# Nanobody substitutions against an Azospirillum SEC-C domain protein

The target is a SEC-C metal-binding domain-containing protein from Azospirillum: MDFPPLALNSSTPKAVTNIIEEFCRSIAPAPPVFVPVVPEPTAVVSECFPNVAAKVERDGGEIAYGWSIWEWPEVFIEAEHHAVWRSPTGDLIDVTPRPEREKKVLFVPDPETVYDWESNRRIDNRRLAIADDPYLREFLENAAEMAAFMERKSVGLTVSFNPAELFPLASRQQVLLNYLAERYGKKGRGQNQRRVGRNDPCPCGSGKKFKKCHGND

Starting nanobody, numbered sequentially rather than by an antibody scheme: QVQLVESGGGLAQAGGSLRLSCAASGRTETIGMSAWFRQPPGKEREFVAAGNVGSGIRYYADSVKGRFTISRDNAKNTVYLQMNSLKPEDTAVYYCAANPREGVFNPDLYDYWGQGTQVTVSS

Modelled complex:
Amino acid sequence: MDFPPLALNSSTPKAVTNIIEEFCRSIAPAPPVFVPVVPEPTAVVSECFPNVAAKVERDGGEIAYGWSIWEWPEVFIEAEHHAVWRSPTGDLIDVTPRPEREKKVLFVPDPETVYDWESNRRIDNRRLAIADDPYLREFLENAAEMAAFMERKSVGLTVSFNPAELFPLASRQQVLLNYLAERYGKKGRGQNQRRVGRNDPCPCGSGKKFKKCHGND
Amino acid sequence: QVQLVESGGGLAQAGGSLRLSCAASGRTETIGMSAWFRQPPGKEREFVAAGNVGSGIRYYADSVKGRFTISRDNAKNTVYLQMNSLKPEDTAVYYCAANPREGVFNPDLYDYWGQGTQVTVSS
Repeated sequence: MDFPPLALNSSTPKAVTNIIEEFCRSIAPAPPVFVPVVPEPTAVVSECFPNVAAKVERDGGEIAYGWSIWEWPEVFIEAEHHAVWRSPTGDLIDVTPRPEREKKVLFVPDPETVYDWESNRRIDNRRLAIADDPYLREFLENAAEMAAFMERKSVGLTVSFNPAELFPLASRQQVLLNYLAERYGKKGRGQNQRRVGRNDPCPCGSGKKFKKCHGND
Repeated sequence: QVQLVESGGGLAQAGGSLRLSCAASGRTETIGMSAWFRQPPGKEREFVAAGNVGSGIRYYADSVKGRFTISRDNAKNTVYLQMNSLKPEDTAVYYCAANPREGVFNPDLYDYWGQGTQVTVSS
């Protein structure tokens, strides 16, 4: 199961704020550190575990397990299970290319939470709402529900599902993401979503207009 | 940045097979996930199959599990959909899609799309 950052607007934090530090401490005892991104020529986006394993095979060192931190500033923060390369001299380097070509990641070392090489299954992300917004909390809960759905549908390396069963979760995710973009929004990056008009029926199925339901916080 | 071109569609009889291809060009190293969607006549686009580039994990709609197989040739930057035991309800325009991020199943979240290839299955 692969769990990308929920929001396409999320990026590497620019600094370790108090709330980011507290979040990271709730995950693992080691402090967060910025790790430079120096992609290997053959490395694949989003495949950090195989990328680092290949690096260790070629150049020695070891796999350093932990979490990469994603932030939508003032909205929420998210930790994605990750690995970086520890060189034979002890330096941490992230060898996995970033989609936005970021030059560094914020990384929380966690040597006790390793990748399951036998199943290739990933651990769901850890998430913390920053804004006090019930629709944001529903968005984060929806993410956990989608992860659990996919886990239940897994047999070996094959996941199969009825798209009609996924549709309510995916449709709700889309509505909540559109709400968050409108309320907290940064325009543009990677987002091709149609906005729900204030007078459109709310996608939650209540029968109310969007402005009288999820669009009227 | 990424261009996708489907081929291999056409007419098949029920019980027959077709193999669709999706050739990628441009910044193909940025692709993390590839997928096939289809749009039956008069219906909305629906998920068919998807695969992560490196992990070997493959995703299928229940309606095609056991009949369709998604695969990838990394050397050619080409994704395939092998379609066996075809049924008339498989008739649709099939679209290849790609995204930098993994775990994406909603068509609205895919960054790159092919033009579509028609598959028609007669009874």

All structures and outcomes here are computed, not measured in experiments.

## E102H

Predicted affinity increases with E102H in CDR3. The glutamate lies against target D2, a like charge, whereas histidine rests on target L6. The pose shifts, bringing binder N52 and I57 against target D2 and M1. Relief of charge repulsion may contribute, and this mutant becomes the best design so far.

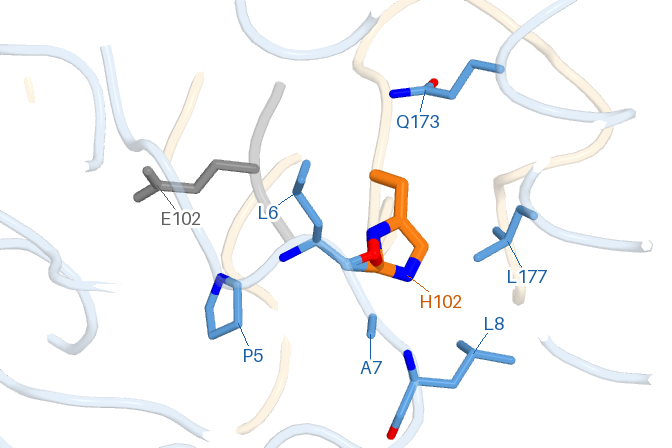
E102H near target L6 and L8, with the old binder overlaid on the new pose, the old side chain gray, the new one orange and target residues blue. Here and below, any dashes link polar atoms that lie close in one sampled model; the text counts only contacts that most of the models share.

## G32R

G32R in CDR1 leaves predicted affinity about the same. Arginine reaches target S46 where glycine has no lasting contact, but this apparently adds little, and the mutant is not kept.

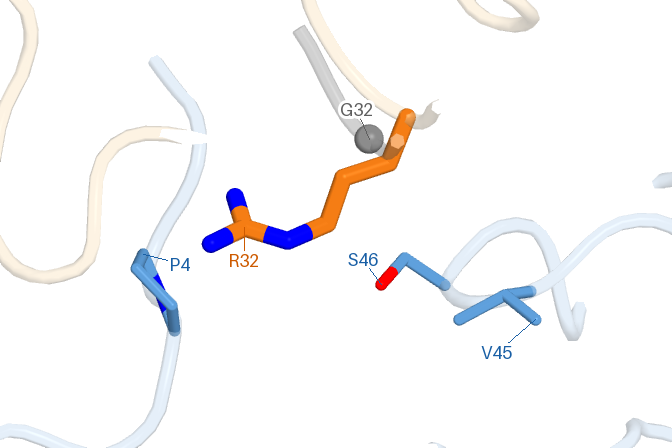
G32R with target P4, V45 and S46.

## G32R + G56R + N106F

With G32R + G56R + N106F, predicted affinity is essentially unchanged. In CDR2, G56 only grazes target L157, while R56 lies against it and hydrogen-bonds to target N120. In CDR3, F106 replaces faint contacts at target A170 and Q174 with packing on F167 and A170. R32 finds no stable partner in the shifted pose. The contacts do not explain the lack of gain, and the E102H design stays.

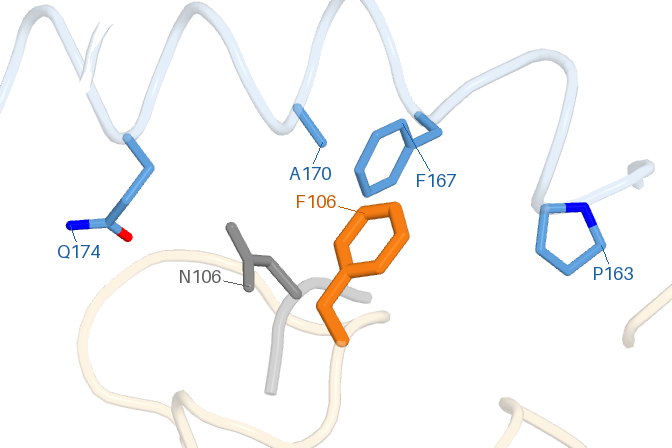
N106F with target P163, F167, A170 and Q174.

## V53F + H102Q + G103L

V53F + H102Q + G103L makes no appreciable difference to predicted affinity. The pose moves, and Q102 trades target L6 for D2, P4 and a hydrogen bond to S46. F53 in CDR2 loses valine's light touch on target V44 and V45, and CDR3 position 103 stays unengaged. The larger hydrophobic side chains find nothing to cover, and the mutant is set aside.

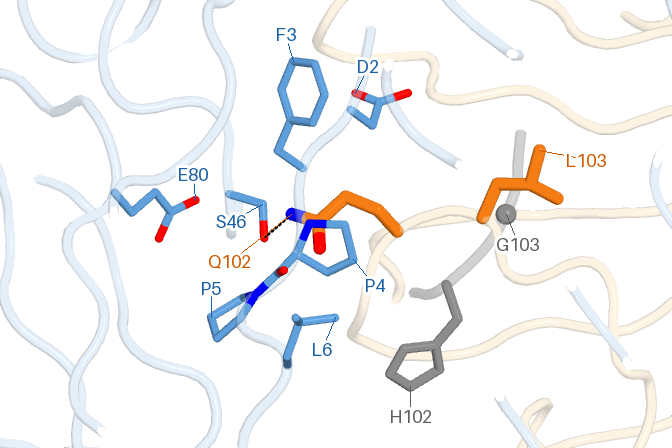
H102Q and G103L with target D2, P4, L6 and S46.

## G54N + G56N + Y59H

Predicted affinity decreases for the CDR2 mutant G54N + G56N + Y59H. Like the glycines, the asparagines only brush the target. H59 keeps target V159 but loses tyrosine's contacts with M1 and M150. Binder N52 also leaves target D2, and binder S55 loses its backbone hydrogen bond to target E47. A smaller, more polar ring may suit this hydrophobic patch poorly, though its effect is not isolated.

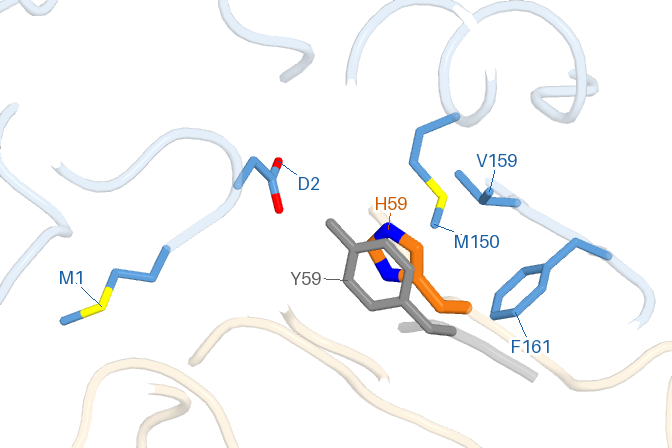
Y59H with target M1, M150, V159 and F161.

## G54H + I57F + V104S

G54H + I57F + V104S decreases predicted affinity. H54 settles on target V44, which glycine hardly reaches, and F57 adds target N120 and L157 to isoleucine's contact with M1. CDR3 position 104 has no lasting contact either way. The pose shifts, and the added contacts do not account for the loss.

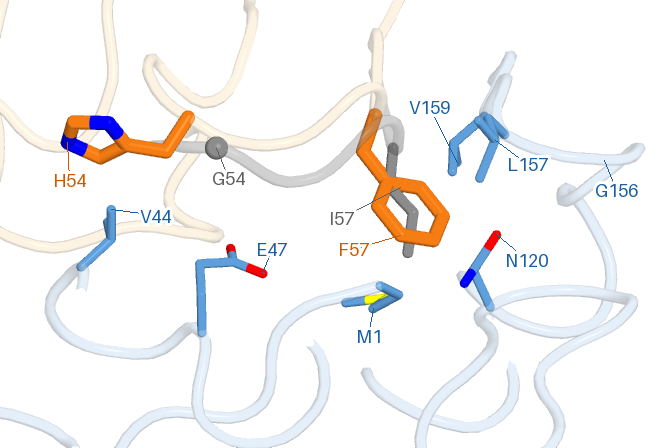
I57F and G54H with target M1, V44, N120 and L157.

## G56R + H102E + N106F

For G56R + H102E + N106F, predicted affinity increases. In a shifted pose, R56 lies along target L157 and makes a backbone hydrogen bond to target E47. F106 covers target P163, L166, F167 and A170, a nonpolar helical surface that plausibly suits phenylalanine better than asparagine.

Position 102 moves from target L6 to P4, without the original glutamate's close approach to D2. G56R and N106F give no gain in the earlier mutant with R32 and H102, so context seems to matter. All three substitutions are carried forward.

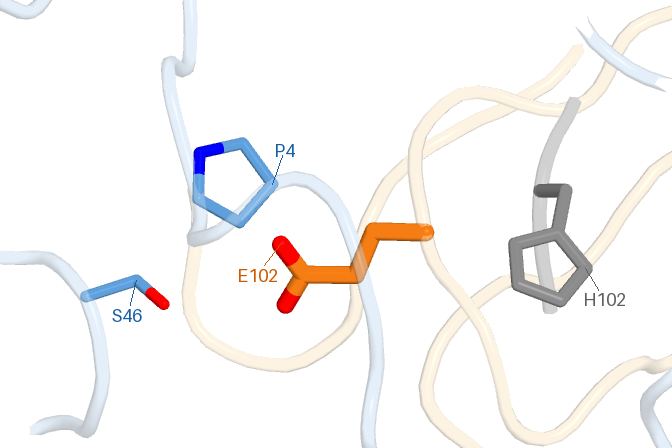
H102E near target P4 and S46, with the old binder overlaid on the new pose.

## E29S + G32R + R58K

E29S + G32R + R58K increases predicted affinity. CDR1 position 29 remains out of contact, and the new R32 only skims target V45 and S46. In CDR2, K58 preserves arginine's backbone hydrogen bonds with target L157 and V159, while binder Y59 loses target M1. These contacts offer no clear reason for the gain. This mutant is now the best design so far.

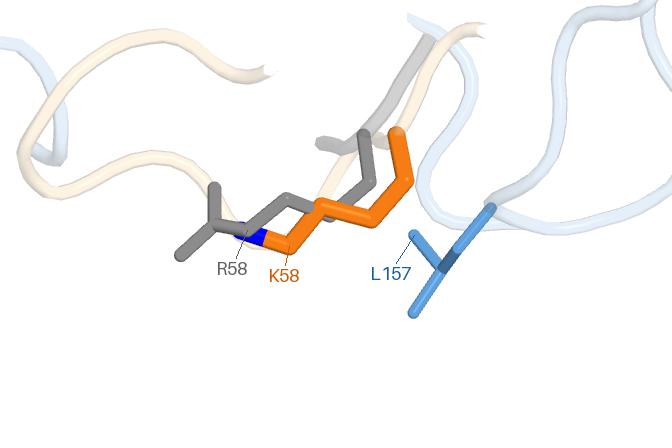
R58K beside target L157.

## G54L + E102G + F106Y

Predicted affinity decreases sharply with G54L + E102G + F106Y. L54, like glycine, is marginal to the interface, and G102 gives up target P4. Y106 holds target F167 and reaches Q174 but leaves P163, L166 and A170. The pose changes, and binder Y59 loses its hydrogen bond to the target D2 backbone. The added hydroxyl may fit the nonpolar patch poorly, but any of the substitutions could contribute.

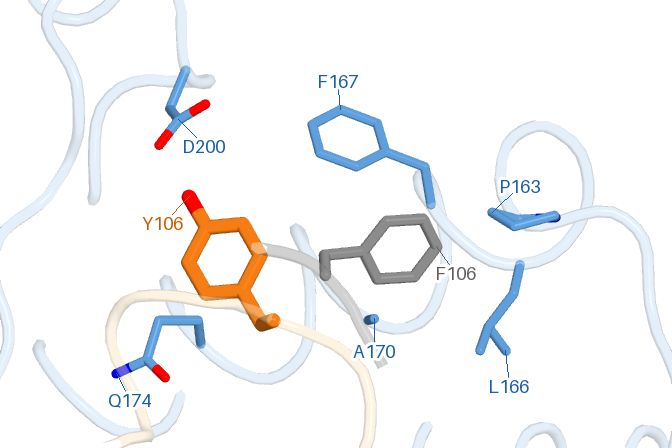
F106Y with target P163, L166, F167, A170 and Q174.

## K58P

K58P decreases predicted affinity. Proline touches target T158 and retains the backbone hydrogen bond with V159, but the one with L157 disappears. Binder R56 and I57 also lose their packing on target L157, and I57 leaves M1. Proline has no backbone NH to donate, so it probably disrupts the pairing between CDR2 and the target strand.

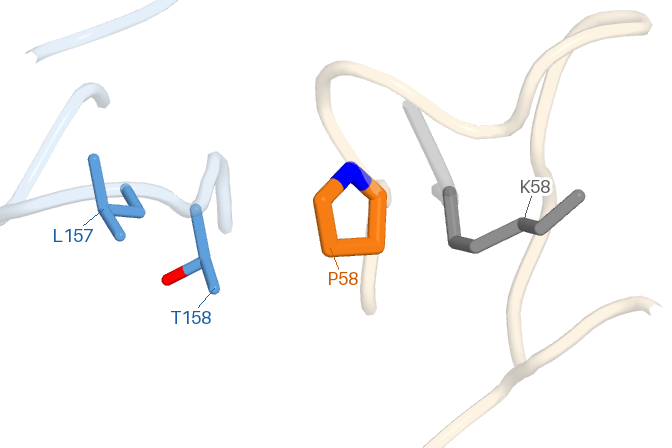
K58P with target L157 and T158.

## G103S + F105R + F106V

The CDR3 mutant G103S + F105R + F106V shows a decrease in predicted affinity. R105 abandons phenylalanine's site on target M150, F161 and L166 and sits near the like-charged target R127. V106 keeps only target A170 from its former patch and adds M146, while S103 newly brushes target P4 to A7. In the altered pose, binder E102 gains a hydrogen bond to target S46 and binder Y59 loses one to target D2. Lost hydrophobic packing and charge repulsion are likely causes.

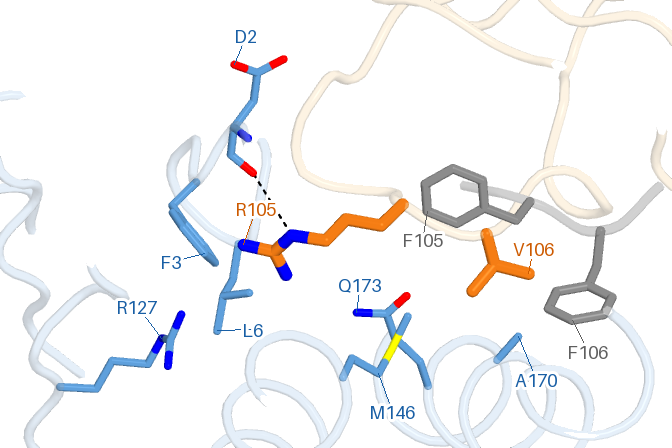
F105R and F106V near target R127, M146 and A170, with the old binder overlaid on the new pose.

## S55M + Y59F + F105V

Predicted affinity holds level with S55M + Y59F + F105V. M55 and F59 lose the hydrogen bonds to target D2, though F59 stays on target V159 and F161. V105 keeps target F161 and L166 but not M150. As the pose shifts, other contacts go, including that of binder D62 with target S160, while binder R32, N52 and R56 gain contacts with target V45, E47 and P50. Gains and losses may cancel, and the mutant is not kept.

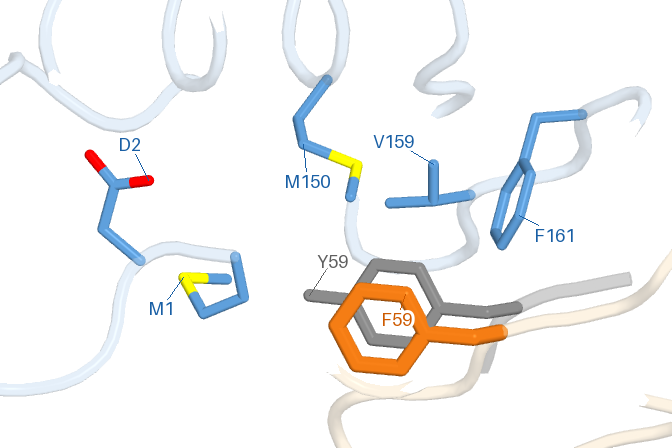
Y59F with target D2, V159 and F161.

## I57R

Predicted affinity increases with I57R in CDR2. Isoleucine touches target M1, D2 and L157. Arginine lies along target L157, V159 and R122 and hydrogen-bonds to the backbone of target N120 and G156. Binder S55 switches its hydrogen bond from target D2 to E47, and binder N52 and Y59 also lose bonds to D2. A long nonpolar stem with a hydrogen-bonding tip seems to outweigh those losses and the like charge of R122. The substitution is carried forward.

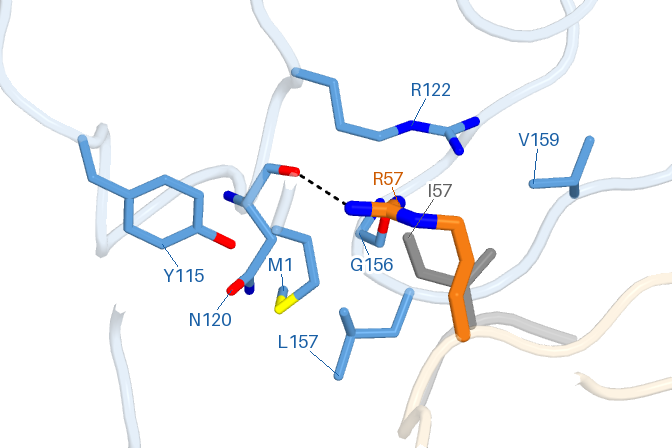
I57R with target N120, R122, G156, L157 and V159.

## Y59I

Y59I brings a large decrease in predicted affinity. Isoleucine still touches target M150, V159 and F161 but cannot make tyrosine's hydrogen bond to target R122. The pose shifts: binder R56 loses its salt bridge with target E47, binder R57 leaves target R122, and framework F47 leaves target P163. New contacts from binder R57 and E102 do not compensate. Since phenylalanine is tolerated in an earlier combination, the ring's shape may matter as well as the hydroxyl.

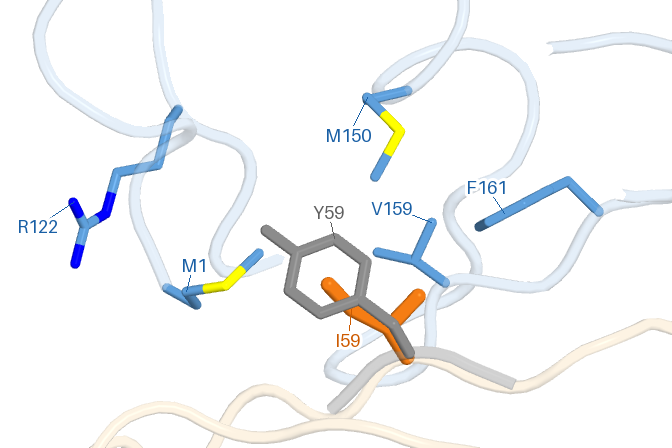
Y59I with target R122, M150, V159 and F161.

## G54H + R101M + F106I

Little changes in predicted affinity with G54H + R101M + F106I. H54 rests on target V44 and V45, and CDR3 position 101 moves from target L8 to L177. I106 keeps target F167 and A170 but loses P163 and L166. The shifted pose adds CDR3 contacts with target P4, Q173 and Q174, perhaps offsetting the smaller side chain. The best design so far stands.

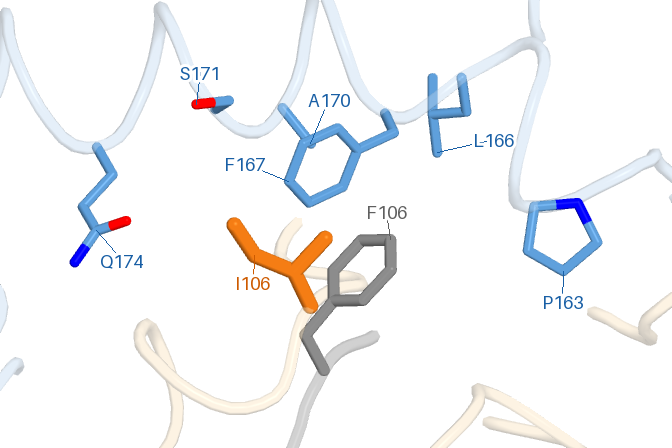
F106I with target P163, L166, F167 and A170.

## S55T

S55T in CDR2 has no clear effect on predicted affinity. Threonine rests against target E47 where serine hydrogen-bonds to it, apparently an even exchange. Serine is retained.

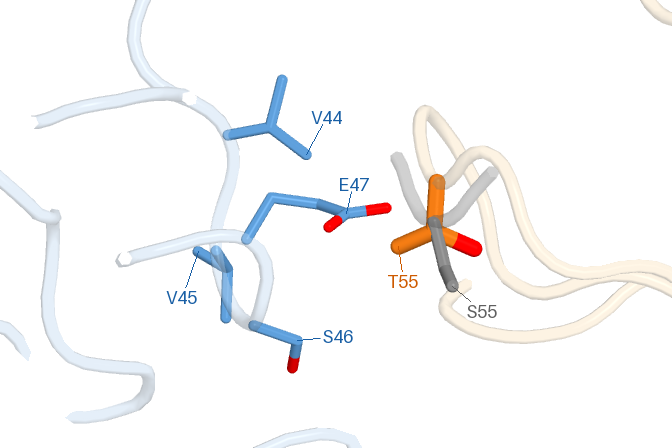
S55T with target V44, S46 and E47.

## Final design

The best design overall carries E29S + G32R + G56R + I57R + R58K + N106F, with position 102 back to glutamate. Its predicted affinity is far higher than the starting nanobody's, and its interface is modelled with confidence.

Final sequence: QVQLVESGGGLAQAGGSLRLSCAASGRTSTIRMSAWFRQPPGKEREFVAAGNVGSRRKYYADSVKGRFTISRDNAKNTVYLQMNSLKPEDTAVYYCAANPREGVFFPDLYDYWGQGTQVTVSS

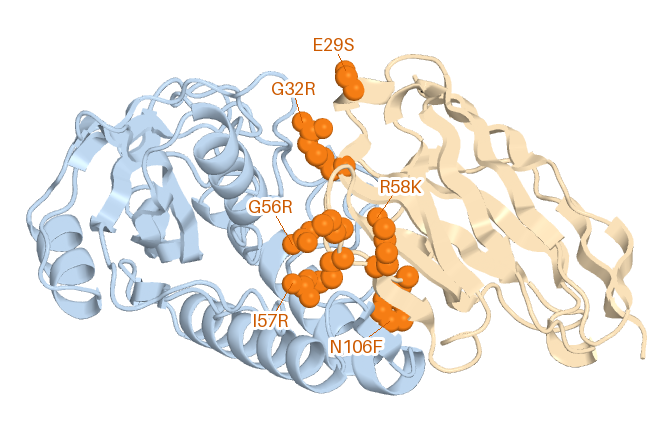
The final complex, with the target pale blue, the binder pale orange and side chains that differ from the start as orange spheres.

## What the target wants from a binder

The predictions favor backbone pairing of binder K58, Y60 and D62 with the target stretch from L157 to N162. Lysine and arginine both support this at position 58, whereas proline is best avoided.

Beside that strand, arginine is favored at binder position 57, where it reaches the backbone of target N120 and G156. Binder R56 forms a salt bridge with target E47, although its benefit is seen only in combination. Position 59 favors tyrosine, which covers target M150, V159 and F161 and hydrogen-bonds to R122. Isoleucine is a poor replacement.

Binder positions 105 and 106 favor hydrophobic side chains against target M150, F161, P163, L166, F167 and A170. Phenylalanine covers this surface most fully, and V105 and I106 are each tolerated in combination. R105, Y106 and V106 appear only in mutants with lower predicted affinity. Extra bulk at binder positions 53, 54 and 103 shows no predicted benefit, and an acidic residue at 102 seems best kept clear of target D2.